# Mutating a nanobody against a DUF1810 protein

The target was a DUF1810 domain-containing protein from Bacteroidota: MVKATALTEIKSGRKRSHWMWYVFPQIAGLGCSDMAKGYAIADLAEATDYLAHPVPGKRIKEITAALLGLDSHNAPQVMDNPDDLKLRPSMTLFALVEGAGSVLEAVLKKYFDGHKDQATIQLIR

The starting nanobody, numbered sequentially along its chain, was: QVQLQESGGGLVQPGGSLRLSCAASGSVSSENPMGWYRQAPGKQREQVATIKFLGSTNYADSVKGRFTISRDNAKNTVYLQMNSLKPEDTAVYYCNAQVAYDDEPPYDSWGQGTQVTVSS

Structure prediction before any mutation:
Amino acid sequence: MVKATALTEIKSGRKRSHWMWYVFPQIAGLGCSDMAKGYAIADLAEATDYLAHPVPGKRIKEITAALLGLDSHNAPQVMDNPDDLKLRPSMTLFALVEGAGSVLEAVLKKYFDGHKDQATIQLIR
Amino acid sequence: QVQLQESGGGLVQPGGSLRLSCAASGSVSSENPMGWYRQAPGKQREQVATIKFLGSTNYADSVKGRFTISRDNAKNTVYLQMNSLKPEDTAVYYCNAQVAYDDEPPYDSWGQGTQVTVSS
Repeated sequence: MVKATALTEIKSGRKRSHWMWYVFPQIAGLGCSDMAKGYAIADLAEATDYLAHPVPGKRIKEITAALLGLDSHNAPQVMDNPDDLKLRPSMTLFALVEGAGSVLEAVLKKYFDGHKDQATIQLIR
Repeated sequence: QVQLQESGGGLVQPGGSLRLSCAASGSVSSENPMGWYRQAPGKQREQVATIKFLGSTNYADSVKGRFTISRDNAKNTVYLQMNSLKPEDTAVYYCNAQVAYDDEPPYDSWGQGTQVTVSS
């Protein structure tokens, strides 16, 4: 059963709960905590499998699409600190997956002026 | 509520093998990273092996090539196959799950541990 908490909160304009870890994972090597390491995506092949998966892949795409529907362009306002700092790395990672679609790039453009997270790009190479 | 139950520990001679099992119940799913940690008397708990949702693994250098972590998602169970055991592998082995699916702050869940003793 897919939890609706993350989608509901983003549609209302603000993240309030602790779902960032499993909705927007980052490339391995960025986070220092045990939790960040445990939820990290190892490489682009794993990112591809993540997006293709019927549960987490559908979930990240739905919530990303909801982020595009918000009036706000302010990631700290929507995601709160420090989770706003995790959105750009996550979107950068998944946008590099072939066939990922335009939604991920659109979030980068809307909230980050299209600037990708360079640390993520270097760790993928 | 998450509950982790380890089994498979015991006494074994150097060079022997053991297979640890950790059955997870409650709200743990295949999306939660799981792993094995160990603690010898007087030492800090250390990571032995971890396995992520999509199957990628990580091992402590001291066990690479000898230990293998695997996961049976249908049974919600994680295994640690330990081959070529050495006396320095003697420790209490703990199963871990990193729970982050509910409204609470994410937390580590731990089993009660299973003793592994490698002795002549």

All structures and binding outcomes described here were computed, and none was measured in an experiment.

## 1. V99->G/Y107->R

The CDR3 mutations V99->G/Y107->R weakened predicted binding. Binder V99 had only grazed target Y39, as binder Y107 had target M35. The variant could not be placed reliably on the target, so its contacts offered no explanation. Glycine's flexibility or the loss of the aromatic ring may have unsettled the loop.

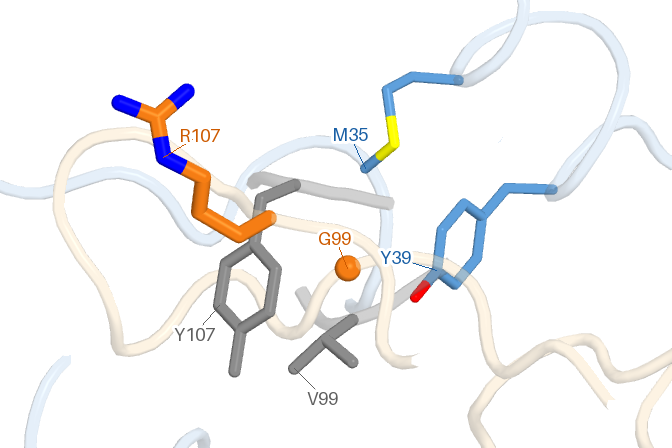
V99->G/Y107->R is shown near target M35 and Y39, with old side chains in gray, new ones in orange and target residues in blue. Only one of the repeated predictions is pictured each time, with dashes for its possible hydrogen bonds; the description keeps to bonds found in a majority of the models.

## 2. K52->R/D102->P/D108->Q

The calculation favored K52->R/D102->P/D108->Q over the starting nanobody, and this variant became the parent sequence. In CDR2, R52 kept lysine's contacts with target G38 and A40, and its guanidinium group added a hydrogen bond to the backbone of target K37. In CDR3, where D102 had hardly reached target H18, P102 made a backbone-to-backbone hydrogen bond with it and packed against target V2.

Binder Q108 hydrogen-bonded to target D34, an acid better suited to a neutral amide than to another aspartate. Any of these gains could have contributed.

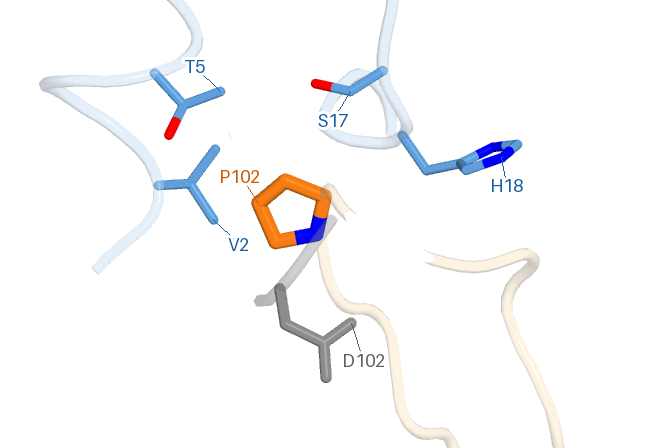
D102->P is shown with target V2, T5, S17 and H18.

## 3. R52->K/E104->R

R52->K/E104->R was predicted to be deleterious and was dropped. The restored lysine formed a salt bridge with target E46 but lost the bond to the backbone of target K37. Binder position 104 only brushed target H18 with either side chain, so the lost backbone bond was the more visible explanation.

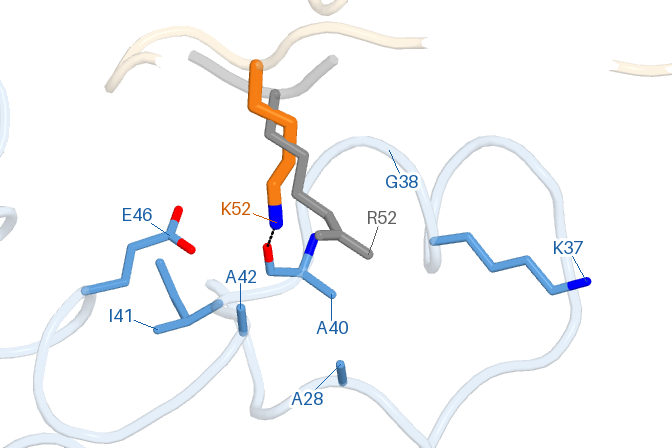
R52->K is shown among target K37, G38, A40 and E46.

## 4. Q98->M/Y101->T

Predicted binding was stronger with Q98->M/Y101->T, and both CDR3 mutations were carried forward. M98 preserved glutamine's packing against target D34 and M35 and its backbone hydrogen bond to target Y39, while also reaching target G38. A flexible, nonpolar side chain plausibly fitted this helical surface better.

Binder position 101 stayed peripheral, though its share could not be separated. Elsewhere, binder Y37 met target D34, while binder Q108 lost its hydrogen bond there.

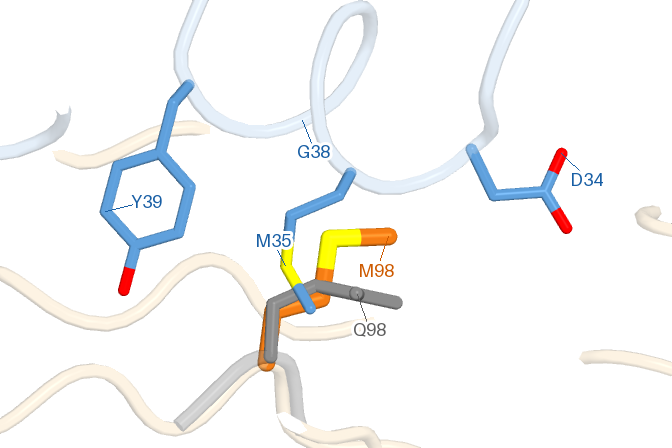
Q98->M is shown beside target D34, M35, G38 and Y39.

## 5. R52->L/F53->V

The CDR2 pair R52->L/F53->V was expected to reduce affinity sharply and was rejected. No dependable model of the complex emerged. Leucine could not supply arginine's side-chain hydrogen bonds to the target backbone, and valine was probably too short to replace the phenylalanine ring against target H53 and P56.

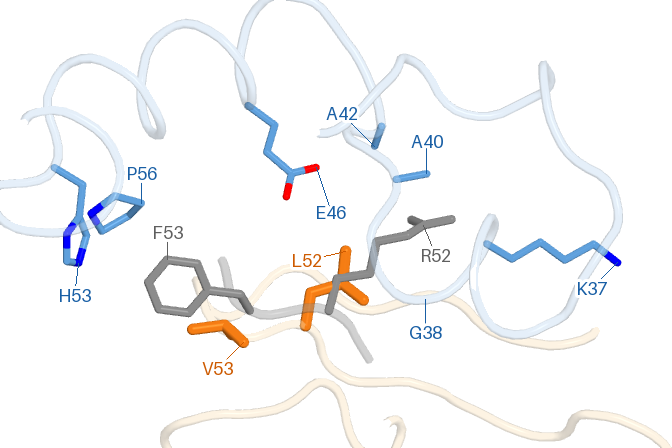
R52->L/F53->V is shown with target K37, G38, A40, H53 and P56.

## 6. P33->R/T50->G/T101->M

P33->R/T50->G/T101->M was strongly disfavored by the calculation, leaving the parent sequence unchanged. In CDR1, R33 lay against target G38 and Y39 as proline had, and even bonded to the G38 backbone, but binder N32 lost its hydrogen bond to target Y39. Binder position 50 gave up a faint contact with target G38, and position 101 remained marginal.

These small shifts hardly explained so large a penalty. Removing a proline and adding a glycine may have loosened the binding loops.

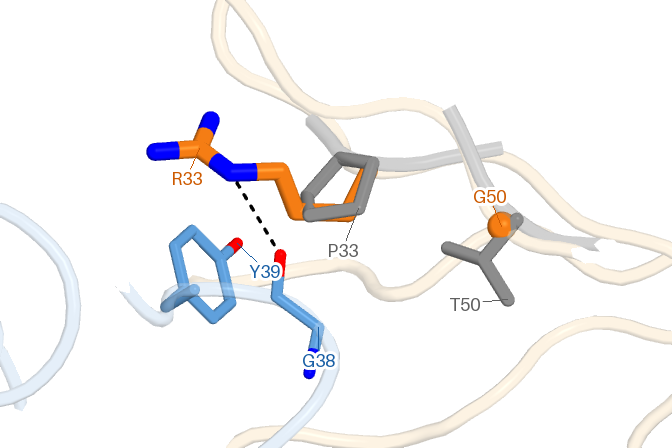
P33->R/T50->G is shown next to target G38 and Y39.

## 7. V99->I/E104->R

V99->I/E104->R was predicted to be beneficial and joined the parent sequence. The contacts did not reveal why: before and after, these CDR3 positions merely skimmed target Y39 and H18, respectively. The larger isoleucine might have supported the loop, or the charge reversal might have helped. Since E104->R also appeared in variant 3, the loss there more likely came from R52->K.

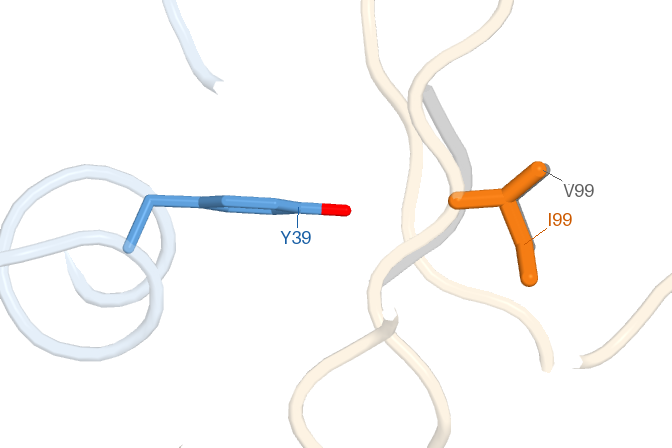
V99->I is shown alongside target Y39.

## 8. F53->Y/I99->T

With F53->Y/I99->T, predicted binding was much weaker, and neither mutation was kept. Binder Y53 still rested on target P56 but no longer on H53. Binder T99 remained barely in reach of target Y39, which lost a hydrogen bond from binder N32 and packing from binder A100. Each mutation put a hydroxyl on a formerly nonpolar site, and either could have been costly.

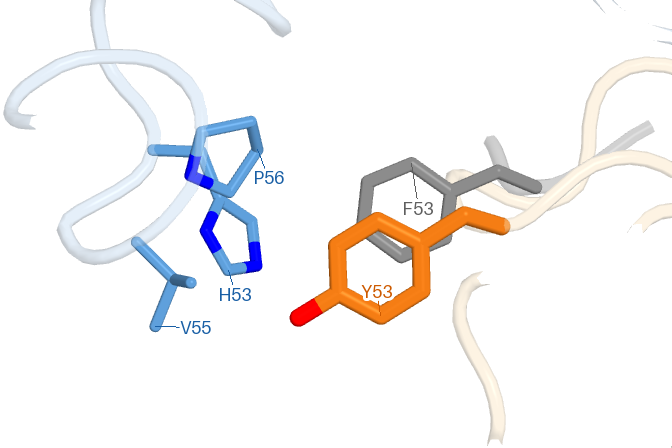
F53->Y is shown with target H53, V55 and P56.

## 9. F53->Y/T101->L

F53->Y/T101->L was far inferior by the score and was also discarded. This time Y53 retained contact with both target H53 and P56, while binder L101, like threonine, hardly engaged the target. Some packing from binder L54, A100 and P102 disappeared, although R52 gained polar contacts.

Tyrosine 53 was common to this heavy loss and the previous one. It was never tested alone, but its hydroxyl may have been poorly accommodated where a plain ring had fitted.

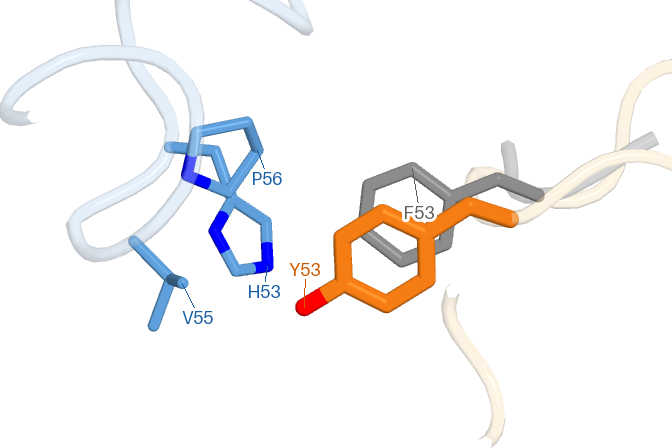
F53->Y is shown in this variant near target H53, V55 and P56.

## 10. N32->Y/N58->D

N32->Y/N58->D was expected to enhance affinity and gave the next parent sequence. In CDR1, Y32 traded asparagine's hydrogen bond to target Y39 for a glancing contact, and binder E31 lost its salt bridge to target R59. In CDR2, the previously unengaged position 58 now just reached target K37, whose positive charge could attract aspartate.

Meanwhile, binder Q108 regained its bond to target D34, and binder R52 packed against target A40. The benefit may therefore have been partly indirect.

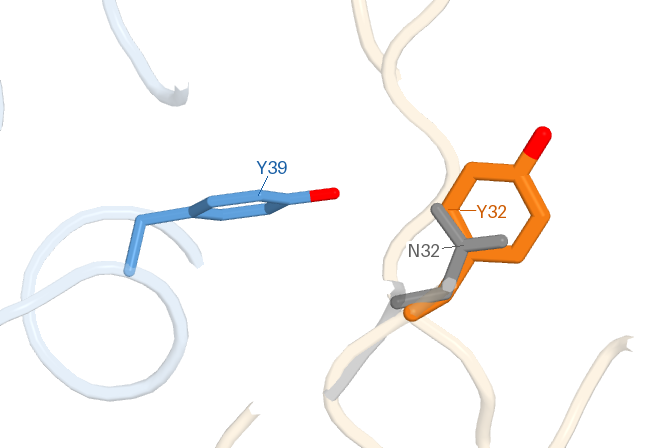
N32->Y is shown beside target Y39.

## 11. L54->I/G55->N

The calculation disfavored the CDR2 mutations L54->I/G55->N, so the parent sequence stood. I54 touched the same helical patch as leucine, target E46, D49 and Y50, while N55 lost glycine's slight contact with E46. With so little change in contacts, the cost may have come from isoleucine's branching near the backbone or from a loop shape that preferred glycine.

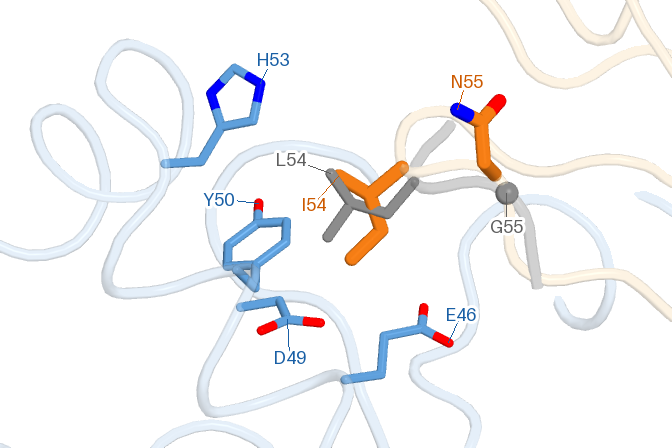
L54->I/G55->N is shown with target E46, D49, Y50 and H53.

## 12. L54->Y/I99->V/P105->Y

L54->Y/I99->V/P105->Y was predicted to be highly deleterious and was set aside. Binder Y54 contacted target H53 in place of D49, suggesting that the bulky ring could not sit as leucine had. Binder positions 99 and 105 kept their partners, but Q108 let go of target D34. The salt bridge from binder E31 to target R59 returned without rescuing the variant.

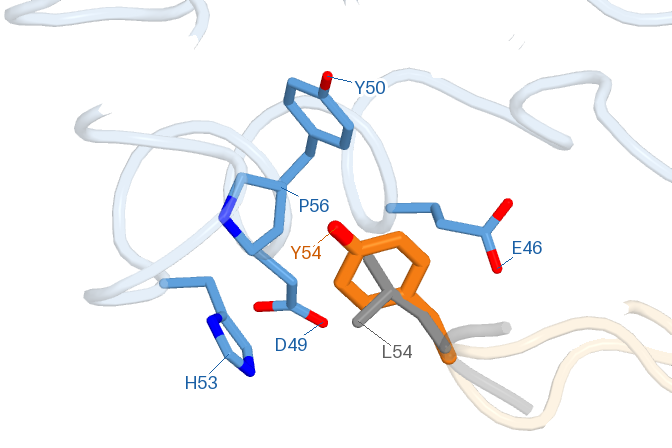
L54->Y is shown among target E46, D49, Y50, H53 and P56.

## 13. P102->I/D103->H

The CDR3 pair P102->I/D103->H was predicted to be roughly neutral and was not adopted. I102 gave up proline's contacts with target V2 and H18, instead packing against target T5, S17 and W19 and bonding through its backbone to target Y22. Binder position 103 stayed at the fringe of target H18. One set of contacts apparently compensated for the other.

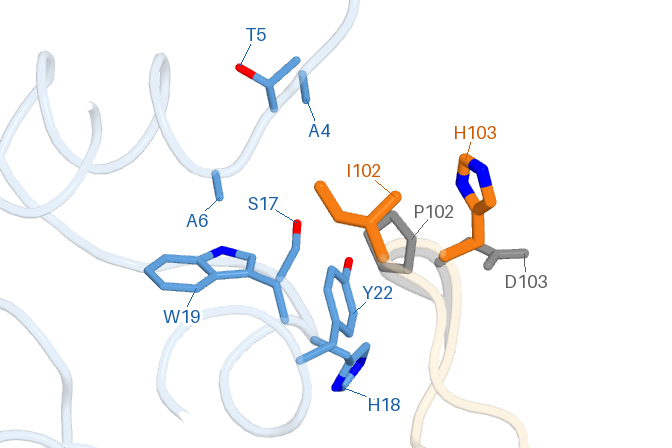
P102->I/D103->H is shown with target T5, S17, H18, W19 and Y22.

## 14. T101->W/P102->L

T101->W/P102->L gave weaker predicted binding and was not retained. Binder L102 lay against target Y22 and R59, losing proline's packing on target V2 and its bond to target H18. Despite its size, binder W101 scarcely touched target Y22. Unlike proline and isoleucine, leucine made no backbone hydrogen bond from position 102, which may explain part of the loss.

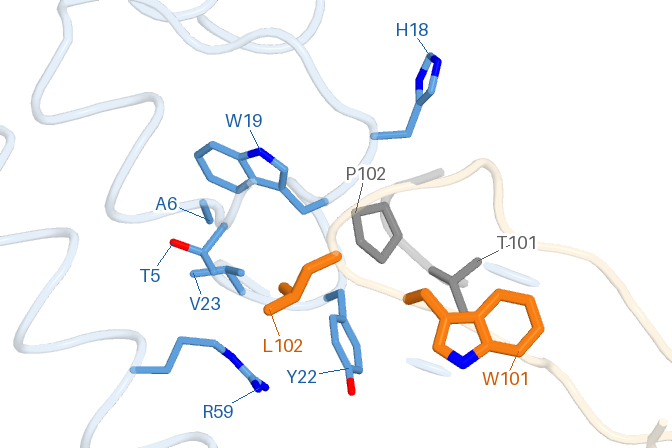
T101->W/P102->L is shown near target H18, W19, Y22 and R59.

## 15. R52->Y/S56->T

A large drop in affinity was expected for R52->Y/S56->T, and the parent sequence was kept. In CDR2, Y52 still covered target G38 but lost arginine's bond to the K37 backbone and its packing on A40. Binder T56 failed to reproduce serine's hydrogen bond to target E46, perhaps because the added methyl group misaligned the hydroxyl. Binder Q108 also disengaged from target D34.

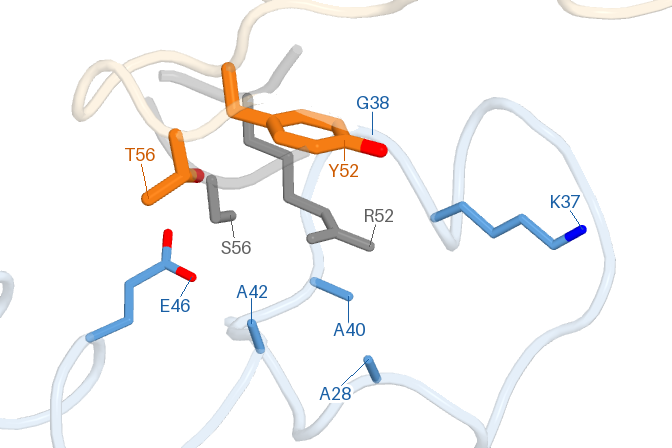
R52->Y/S56->T is shown with target K37, G38, A40 and E46.

## The final nanobody

Variant 10 was the best overall, with a confidently modelled interface and far stronger predicted binding than the starting nanobody. It carried N32->Y/K52->R/N58->D/Q98->M/V99->I/Y101->T/D102->P/E104->R/D108->Q.

Its sequence was: QVQLQESGGGLVQPGGSLRLSCAASGSVSSEYPMGWYRQAPGKQREQVATIRFLGSTDYADSVKGRFTISRDNAKNTVYLQMNSLKPEDTAVYYCNAMIATPDRPPYQSWGQGTQVTVSS

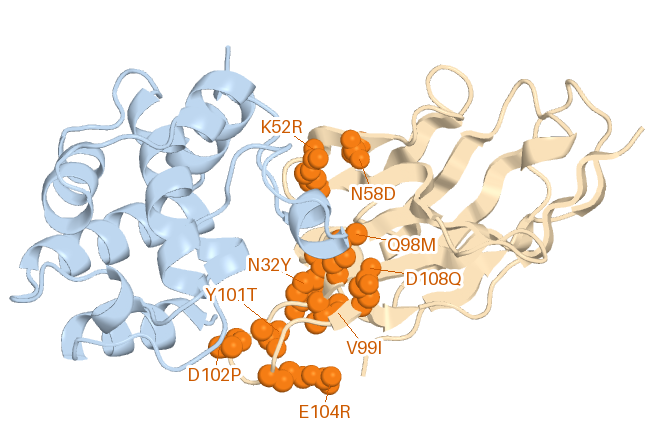
The whole final complex is shown with the target in pale blue, the binder in pale orange and the side chains that differ from the start as orange spheres.

## What this target wants from a binder

The predictions favored close coverage of the target from D34 to A40. Nonpolar binder residues P33, M98 and A100 packed around target G38 and Y39, while arginine at 52 bonded to the target backbone, and binder Y37 and Q108 offered neutral hydrogen-bonding groups to target D34.

Along target E46 to P56, they favored a plain aromatic ring at binder position 53, leucine at 54 and serine's small hydroxyl side chain at 56. Around target H18, they favored a residue at binder position 102 that combined packing with a backbone hydrogen bond, as proline or isoleucine did, with binder P105 and P106 packing nearby.

The calculations argued against replacing binder R52, making F53 smaller or more polar, reshaping L54, removing P33, or putting glycine or threonine at 99. Because mutations always came in groups, these preferences remain inferences about individual positions.